# A nanobody against GpW, replacement by replacement

The target was the GpW protein from Alphaproteobacteria: MASVTEMQQRLEALLEARDSGALTVRHGDKSVTYRSDSEMAAAIASLEDRISAAQGLRPSRIIYPRTSKGY

The starting nanobody was: QVQLVESGGGLAQAGGSLRLSCAASGRTSRLVVSAWFRQPPGKEREFVAAGLSYSGSTYYADSVKGRFTISRDNAKNTVYLQMNSLKPEDTAVYYCAADDKITDVYSDNYAYWGQGTQVTVSS

This is the structural model for those sequences.
């Protein structure tokens, strides 16, 4: 299982790649190439939830459109 | 590198509504969580609500669940707090916070803070 620290580092790498317009994300000696920016955004969203869950956080029901929360 | 500015505070009657805004500027692309805290007169700052930027998952203090709603407008880089059914106990300075890491959202260990906006709810 990836630790919270490891997941945070993956999140940072994804955010950095997205800022540069790249679809390839490198973390350590591994790399992942995404098909689109929206696929990267979905991966970021998944990491946000996984990190928060690993810290024991339980979200309330989402009342507003999810796409507006994604920056 | 990120500046947060709250607005929308003011005076409201009990049972009324207000909407707070938190406009973010600077390097906002890295923000993954935004939150609202409040500091009632003479008390410590306390958690109100938080939202994860990409997933849209939200978290609320028990005292505001069902009355307050956090939301986000991606185009304006702005986070809102819709406050309905206001009570005198909601009187406080409200602070916007944000971070480029996911921490314990209830903790006030956020990297970026606004200056606060006063909300006063009269009986």
């Amino acid at each position: 299982m990836a630790s919270v620290t490891e997941m945070q580092q993956r999140l940072e790498a994804l955010l950095e790649a997205r800022d540069s317009g790249a679809l390839t994300v490198r973390h350590g000696d591994k790399s992942v190439t995404y098909r689109s920016d929206s696929e990267m955004a979905a991966a970021i969203a998944s990491l946000e939830d996984r990190i928060s869950a690993a810290q024991g956080l339980r979200p309330s029901r989402i009342i507003y459109p999810r796409t507006s929360k994604g920056y | 590198q990120v500046q947060l500015v709250e607005s929308g505070g003011g005076l409201a009657q009990a049972g009324g509504s207000l909407r707070l805004s938190c406009a973010a500027s600077g390097r906002t692309s890295r923000l993954v969580v935004s939150a609202w805290f409040r500091q009632p007169p003479g008390k410590e700052r306390e958690f109100v609500a938080a939202g994860l930027s990409y997933s849209g998952s939200t978290y609320y203090a028990d005292s505001v669940k069902g009355r307050f709603t956090i939301s986000r407008d991606n185009a304006k880089n702005t986070v809102y707090l819709q406050m309905n059914s206001l009570k005198p106990e909601d009187t406080a300075v409200y602070y916007c916070a944000a971070d480029d890491k996911i921490t314990d959202v209830y903790s006030d260990n956020y990297a970026y803070w606004g200056q606060g906006t006063q909300v006063t709810v009269s009986s």

The site spanned helical stretches of the target around Leu15 and Glu48 and a loop region running from Leu57 to Tyr71. All three of the binder's CDR loops reached it, along with some framework residues. Numbering is sequential along each chain and follows no antibody scheme.

Every structure and outcome here was computed, and none was measured at the bench. Each variant was compared with its parent, the best design up to that point.

## Tyr106→Met

In CDR3, Tyr106 rested against the target's Leu57. The predicted effect of methionine was neutral, and the parent stayed. Met106 made no lasting contact, which suggests that this one mattered little.

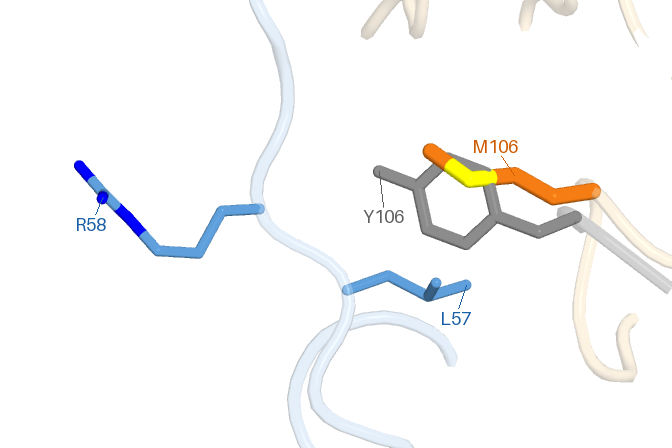
Tyr106→Met near target Leu57 and Arg58, with the old side chain gray, the new one orange and target residues blue. Throughout, dashed lines are the polar contacts of just the one model drawn; the text follows the consensus of the predictions, so the two can differ.

## Leu52→Ala/Ile102→Leu

Leu52 in CDR2 touched the target's Glu48. Ile102 in CDR3 lay against target Glu48, Ile51 and Ser52, with backbone hydrogen bonds to Gln8 and Gln55. The predicted effect was negative, and no reliable binding pose emerged. Shrinking one hydrophobic side chain and reshaping the other may have loosened the fit around Glu48.

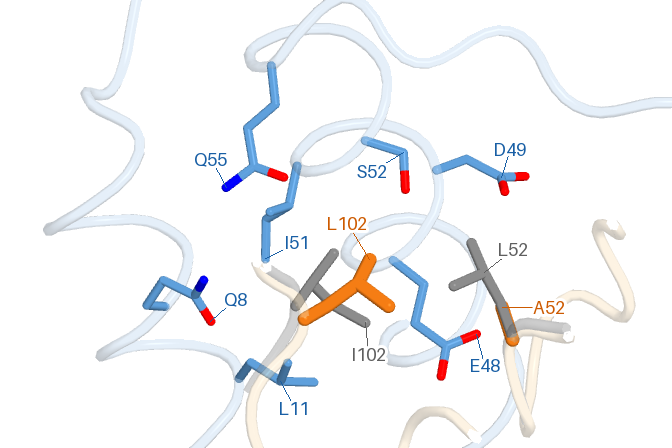
Leu52→Ala/Ile102→Leu with target Gln8, Glu48, Ile51 and Gln55.

## Leu52→Ile/Tyr54→Thr

Near Leu52, the binder's Tyr54 covered target Leu15, Ala41, Ile44, Ala45 and Glu48, hydrogen-bonding to Arg18 and, by a backbone bond, to Glu48. This pair had a strongly negative predicted effect. The complex could not be modelled with confidence. Threonine is probably too short to span that patch, although Ile52 may share the blame.

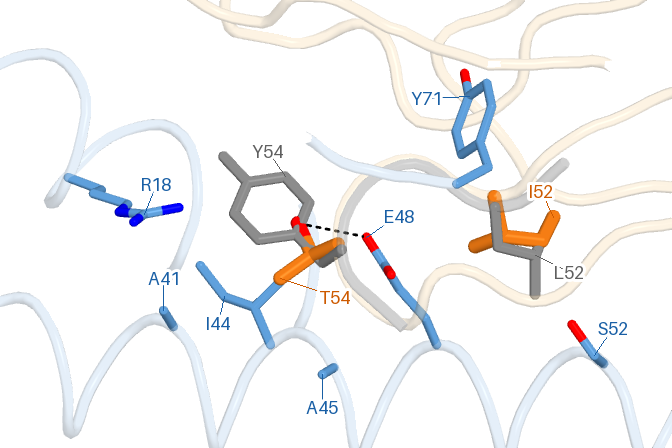
Leu52→Ile/Tyr54→Thr with target Arg18, Ile44, Ala45 and Glu48.

## Thr58→Ile/Asp104→Trp

Thr58 in CDR2 paired backbone to backbone with target Ser60, and Asp104 in CDR3 had a backbone hydrogen bond to Gln55. The predicted effect was positive, making this variant the parent. Ile58 kept the pairing and reached target Tyr71, as did framework Ile70, while Trp104 lay along target Gln55, Gly56 and Leu57. Added nonpolar contact plausibly helped, but neither replacement can be credited alone.

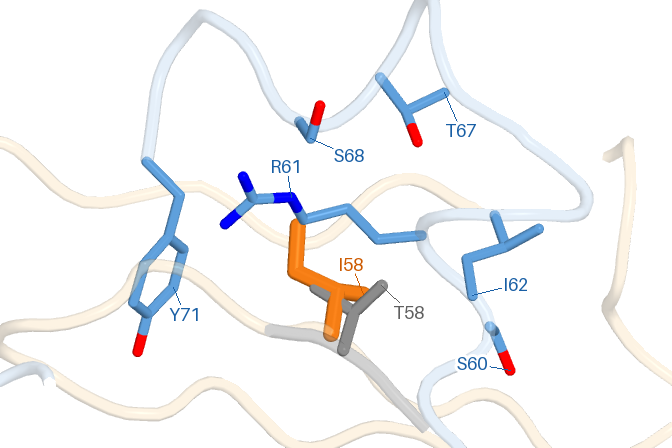
Thr58→Ile with target Ser60, Arg61 and Tyr71.

## Gly56→Glu/Tyr59→Met

In CDR2, Gly56 grazed the target's Tyr71, and Tyr59 stretched across target Leu57, Arg58 and Pro59. Here the predicted effect was negative. Glu56 only brushed Lys69 and Tyr71, and Met59 only Arg58. A flexible methionine probably covered the loop less well than a flat ring.

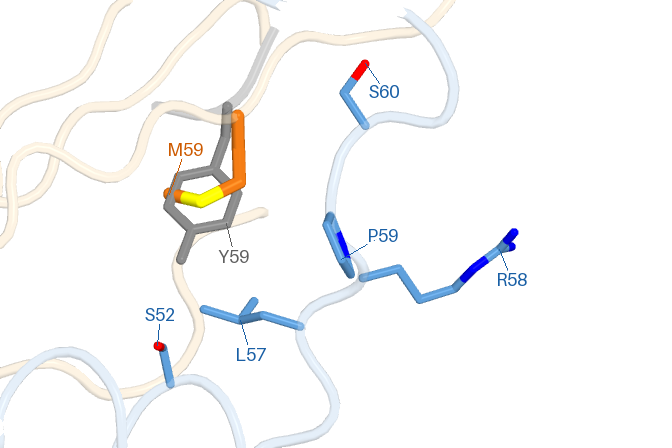
Tyr59→Met with target Leu57, Arg58 and Pro59.

## Val32→His/Tyr59→His

Val32 in CDR1 nestled against target Leu11, Leu15 and Glu48, while Tyr59 held the target's loop. Two histidines gave a large negative predicted effect, leaving the binder's placement uncertain. A polar ring may suit the leucines poorly and cover the loop less fully than tyrosine.

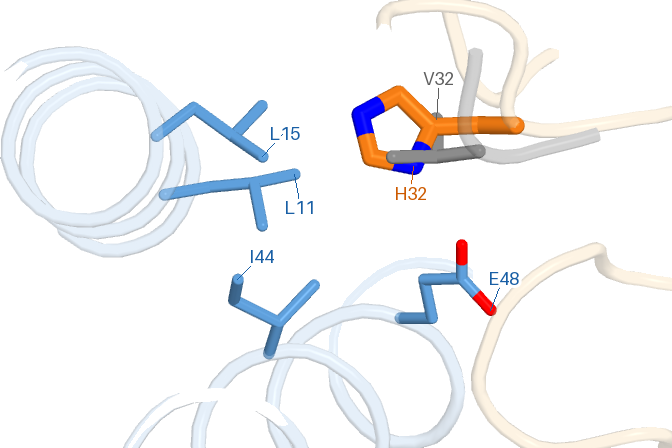
Val32→His with target Leu11, Leu15 and Glu48.

## Tyr54→Lys/Lys101→Arg

Tyr54 bridged the target's helices and bonded to Arg18, whereas Lys101 in CDR3 just reached Gln8. The predicted effect was sharply negative. Arg101 stayed peripheral. Lys54 kept target Ile44, Ala45 and Glu48 but lost Leu15 and Ala41, and it brought a positive charge close to Arg18. Repulsion in place of a hydrogen bond was a likely cause.

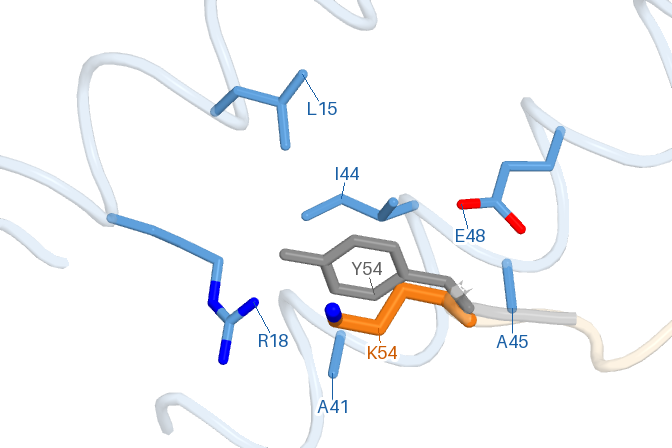
Tyr54→Lys with target Leu15, Arg18, Ile44 and Glu48.

## Arg30→Ser/Thr103→Ser

Arg30 in CDR1 formed a salt bridge with target Glu12 and leaned on Leu15 and Glu16. Thr103 in CDR3 skimmed target Gln55 and Leu57. Together the serines had a negative predicted effect. Ser103 gained a backbone hydrogen bond to Gln55, but Ser30 hardly reached the helix. Losing a long, positive side chain beside acidic residues probably outweighed that gain.

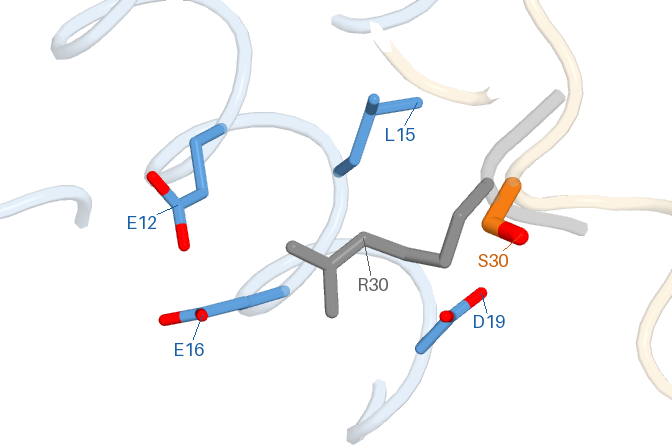
Arg30→Ser with target Glu12, Leu15, Glu16 and Asp19.

## Val32→Thr/Gly56→Ala

The binder's Val32 met target Leu11, Leu15 and Glu48, and its Gly56 lay at the edge of Tyr71. The predicted effect came out negative. Thr32 retained only Leu11, Ala56 had no stable partner, and binder Ile58 and Ile70 lost Tyr71. A hydroxyl may be unwelcome among the leucines, or CDR2 may need glycine's flexibility.

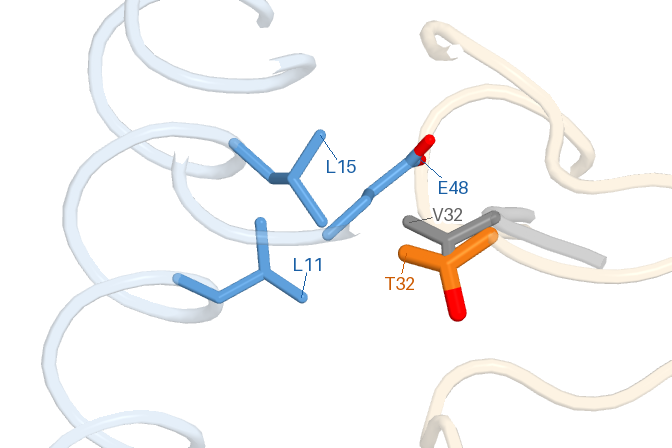
Val32→Thr with target Leu11, Leu15 and Glu48.

## Ser34→Glu/Ile102→Arg

Ser34 in CDR1 made slight contact with target Tyr71, while Ile102 sat against target Glu48, Ile51 and Ser52. A negative predicted effect followed. Glu34 hydrogen-bonded to Tyr71, but Arg102 gave up isoleucine's packing and backbone bonds, merely grazing Gln8. That spot seems to favor a compact hydrophobic group, despite the nearby acid.

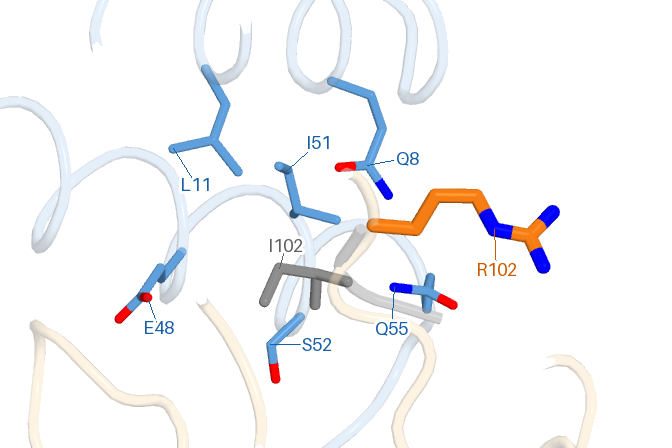
Ile102→Arg with target Gln8, Glu48, Ile51 and Ser52.

## Leu52→Phe/Ser53→Tyr

In CDR2, Leu52 pressed against target Glu48, and Ser53 lightly touched Glu48 and Tyr71. The predicted effect was positive, and both replacements were carried forward. Phe52 reached the target's Ser52 as well as Glu48, and Tyr53 made a backbone hydrogen bond to Glu48. A fuller fit against the helix apparently offset the loss of binder Arg27's salt bridge to Asp19 and Ile58's contact with Tyr71.

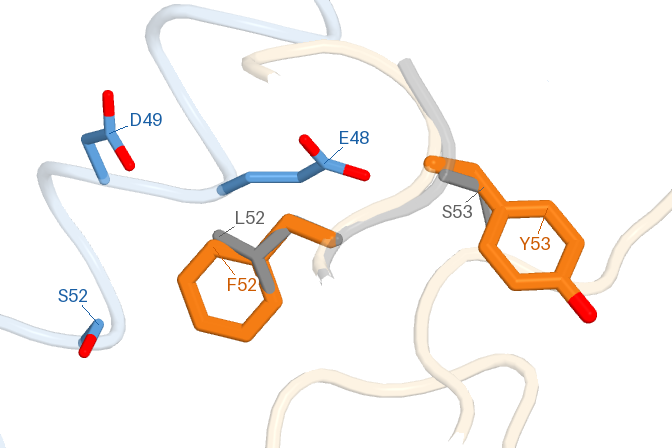
Leu52→Phe/Ser53→Tyr with target Glu48, Asp49 and Ser52, the old binder overlaid on the new pose.

## Trp104→Asn

By now, the binder's Trp104 leaned only on target Gln55. Asparagine had a positive predicted effect and gave the next parent. Asn104 restored the backbone hydrogen bond to Gln55 and touched Leu57. Elsewhere, binder Val32 regained Glu48 and binder Ser57 reached Pro59. The bulky ring was evidently dispensable, and a smaller residue may have let the loop settle.

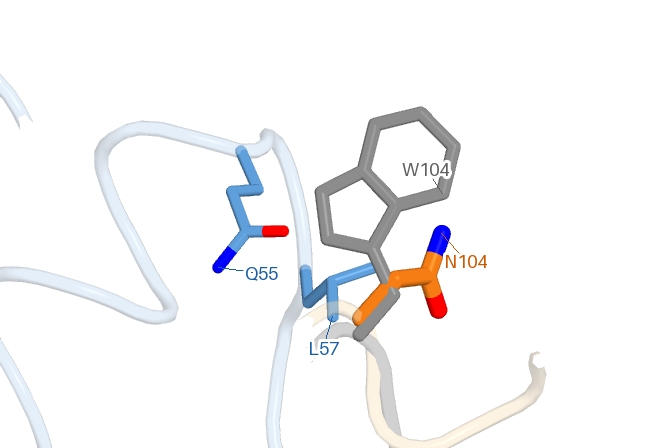
Trp104→Asn with target Gln55 and Leu57, the old binder overlaid on the new pose.

## Phe52→Arg

The binder's Phe52 covered target Glu48 and Ser52. With arginine, the predicted effect was strongly negative. Arg52 still touched Glu48 and hydrogen-bonded to Ser52, but formed no salt bridge. Binder Val32 and Tyr53 lost Glu48, and Ile58 lost Arg61, suggesting that the ring had helped seat its neighbors.

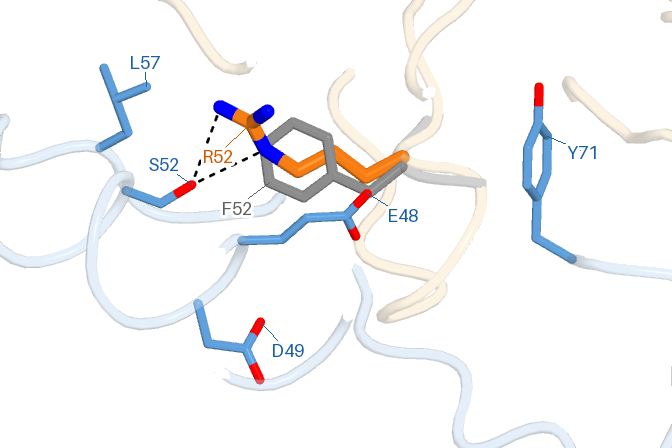
Phe52→Arg with target Glu48, Asp49 and Ser52.

## Ser55→Asp/Ser57→Tyr

In CDR2, Ser55 touched target Ala45 and hydrogen-bonded to Glu48 and Asp49, while Ser57 bonded to Asp49 and touched Pro59. Replacing both had a large negative predicted effect. No trustworthy pose remained to inspect, but aspartate would be expected to repel the two acids, and tyrosine may have been too bulky.

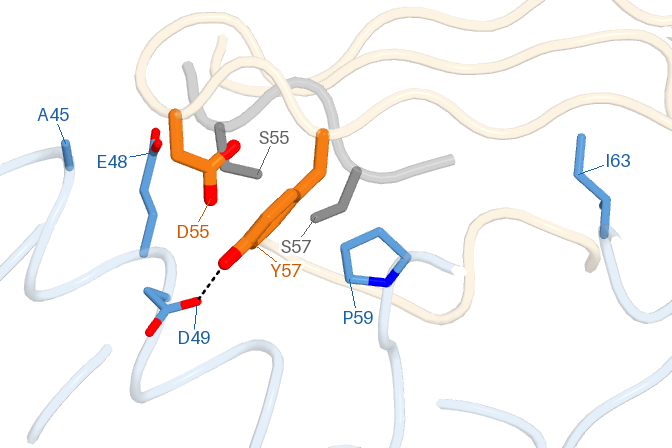
Ser55→Asp/Ser57→Tyr with target Ala45, Glu48, Asp49 and Pro59.

## Tyr54→Leu/Tyr59→Asn

Tyr54 bonded to target Arg18 and covered the helix from Ala41 to Glu48. Tyr59 bonded to target Ser52 and lay across Leu57, Arg58 and Pro59. The predicted effect was heavily negative, with no well-defined complex. Removing both broad rings and their hydroxyls probably weakened two anchors at once.

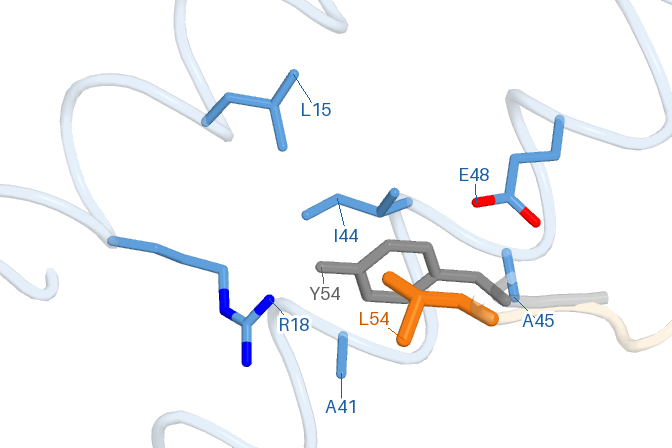
Tyr54→Leu with target Arg18, Ala41, Ile44 and Glu48.

## Tyr59→Val/Asn104→Leu

The binder's Tyr59 and Asn104 both touched target Leu57, and they bonded to target Ser52 and Gln55, respectively. This variant's predicted effect was negative. Leu104 preserved asparagine's contacts, but Val59 only skimmed Leu57 and Ile62, and binder Ile58 lost its backbone pairing with Ser60. The missing tyrosine was the likelier cause.

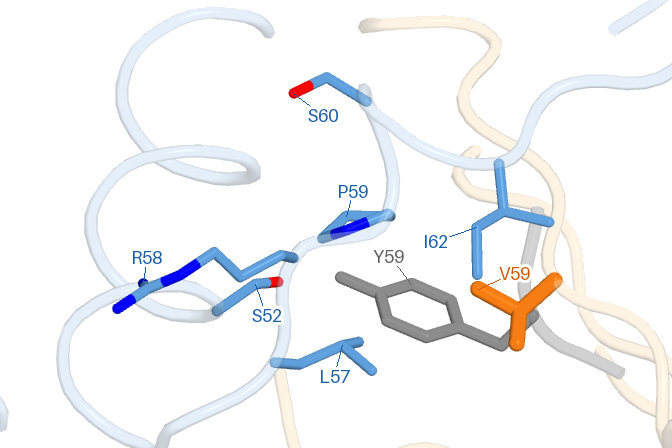
Tyr59→Val with target Ser52, Leu57, Pro59 and Ser60.

## Arg30→Ser/Phe52→Leu

In this parent, Arg30 touched target Leu15 and formed salt bridges with Glu16 and Asp19, while Phe52 spanned target Glu48 and Ser52. The predicted effect was markedly negative. Ser30 only brushed Leu15, and Leu52 kept Glu48 alone. Lost charge pairing and reduced coverage probably both contributed.

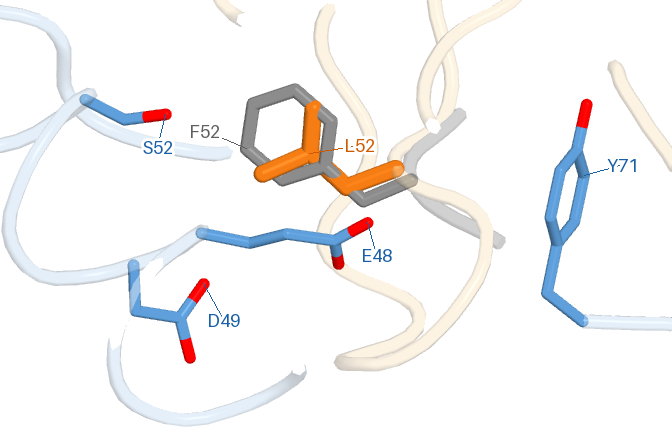
Phe52→Leu with target Glu48, Asp49 and Ser52.

## Phe52→Gly

This replacement removed the binder ring that lay over target Glu48 and Ser52. Its predicted effect was strongly negative. Gly52 scarcely reached Glu48 and Tyr71, binder Val32 and Tyr53 lost Glu48, and Ser55 lost its bond to Asp49. As with arginine, the disruption spread, again suggesting that phenylalanine supported the surrounding contacts.

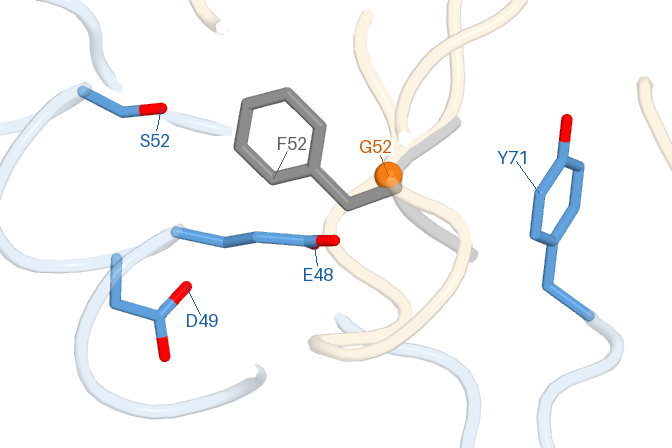
Phe52→Gly with target Glu48, Asp49, Ser52 and Tyr71.

## The final design and what GpW wants

The best design overall carried Leu52→Phe/Ser53→Tyr/Thr58→Ile/Asp104→Asn: QVQLVESGGGLAQAGGSLRLSCAASGRTSRLVVSAWFRQPPGKEREFVAAGFYYSGSIYYADSVKGRFTISRDNAKNTVYLQMNSLKPEDTAVYYCAADDKITNVYSDNYAYWGQGTQVTVSS

Relative to the start, the combined predicted effect was strongly positive, although the modelled interface was only moderately confident.

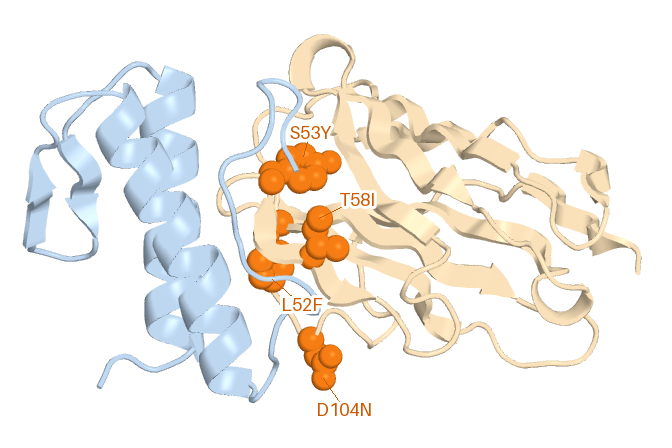
The final complex, with the target pale blue, the binder pale orange and side chains that differ from the start as orange spheres.

The predictions favor an interface centered on CDR2, with phenylalanine at binder position 52 over target Glu48 and Ser52. They also favor Tyr54 reaching Arg18, small hydroxyl side chains at 55 and 57 facing Asp49, and Tyr59 across the target's loop, beside the backbone pairing of Ile58 with Ser60. Around this core, they favor positive Arg30 by the target's acidic helix, compact hydrophobic Val32 and Ile102, and asparagine over tryptophan at 104. Apart from positions 52 and 104, these preferences rest on paired replacements and are less certain.

The predictions argue against arginine or glycine at binder position 52, losing the tyrosine at 54 or 59, and adding polarity beside target Leu11 and Leu15. They also disfavor positive charge next to the target's Arg18 and negative charge next to its Glu48 and Asp49.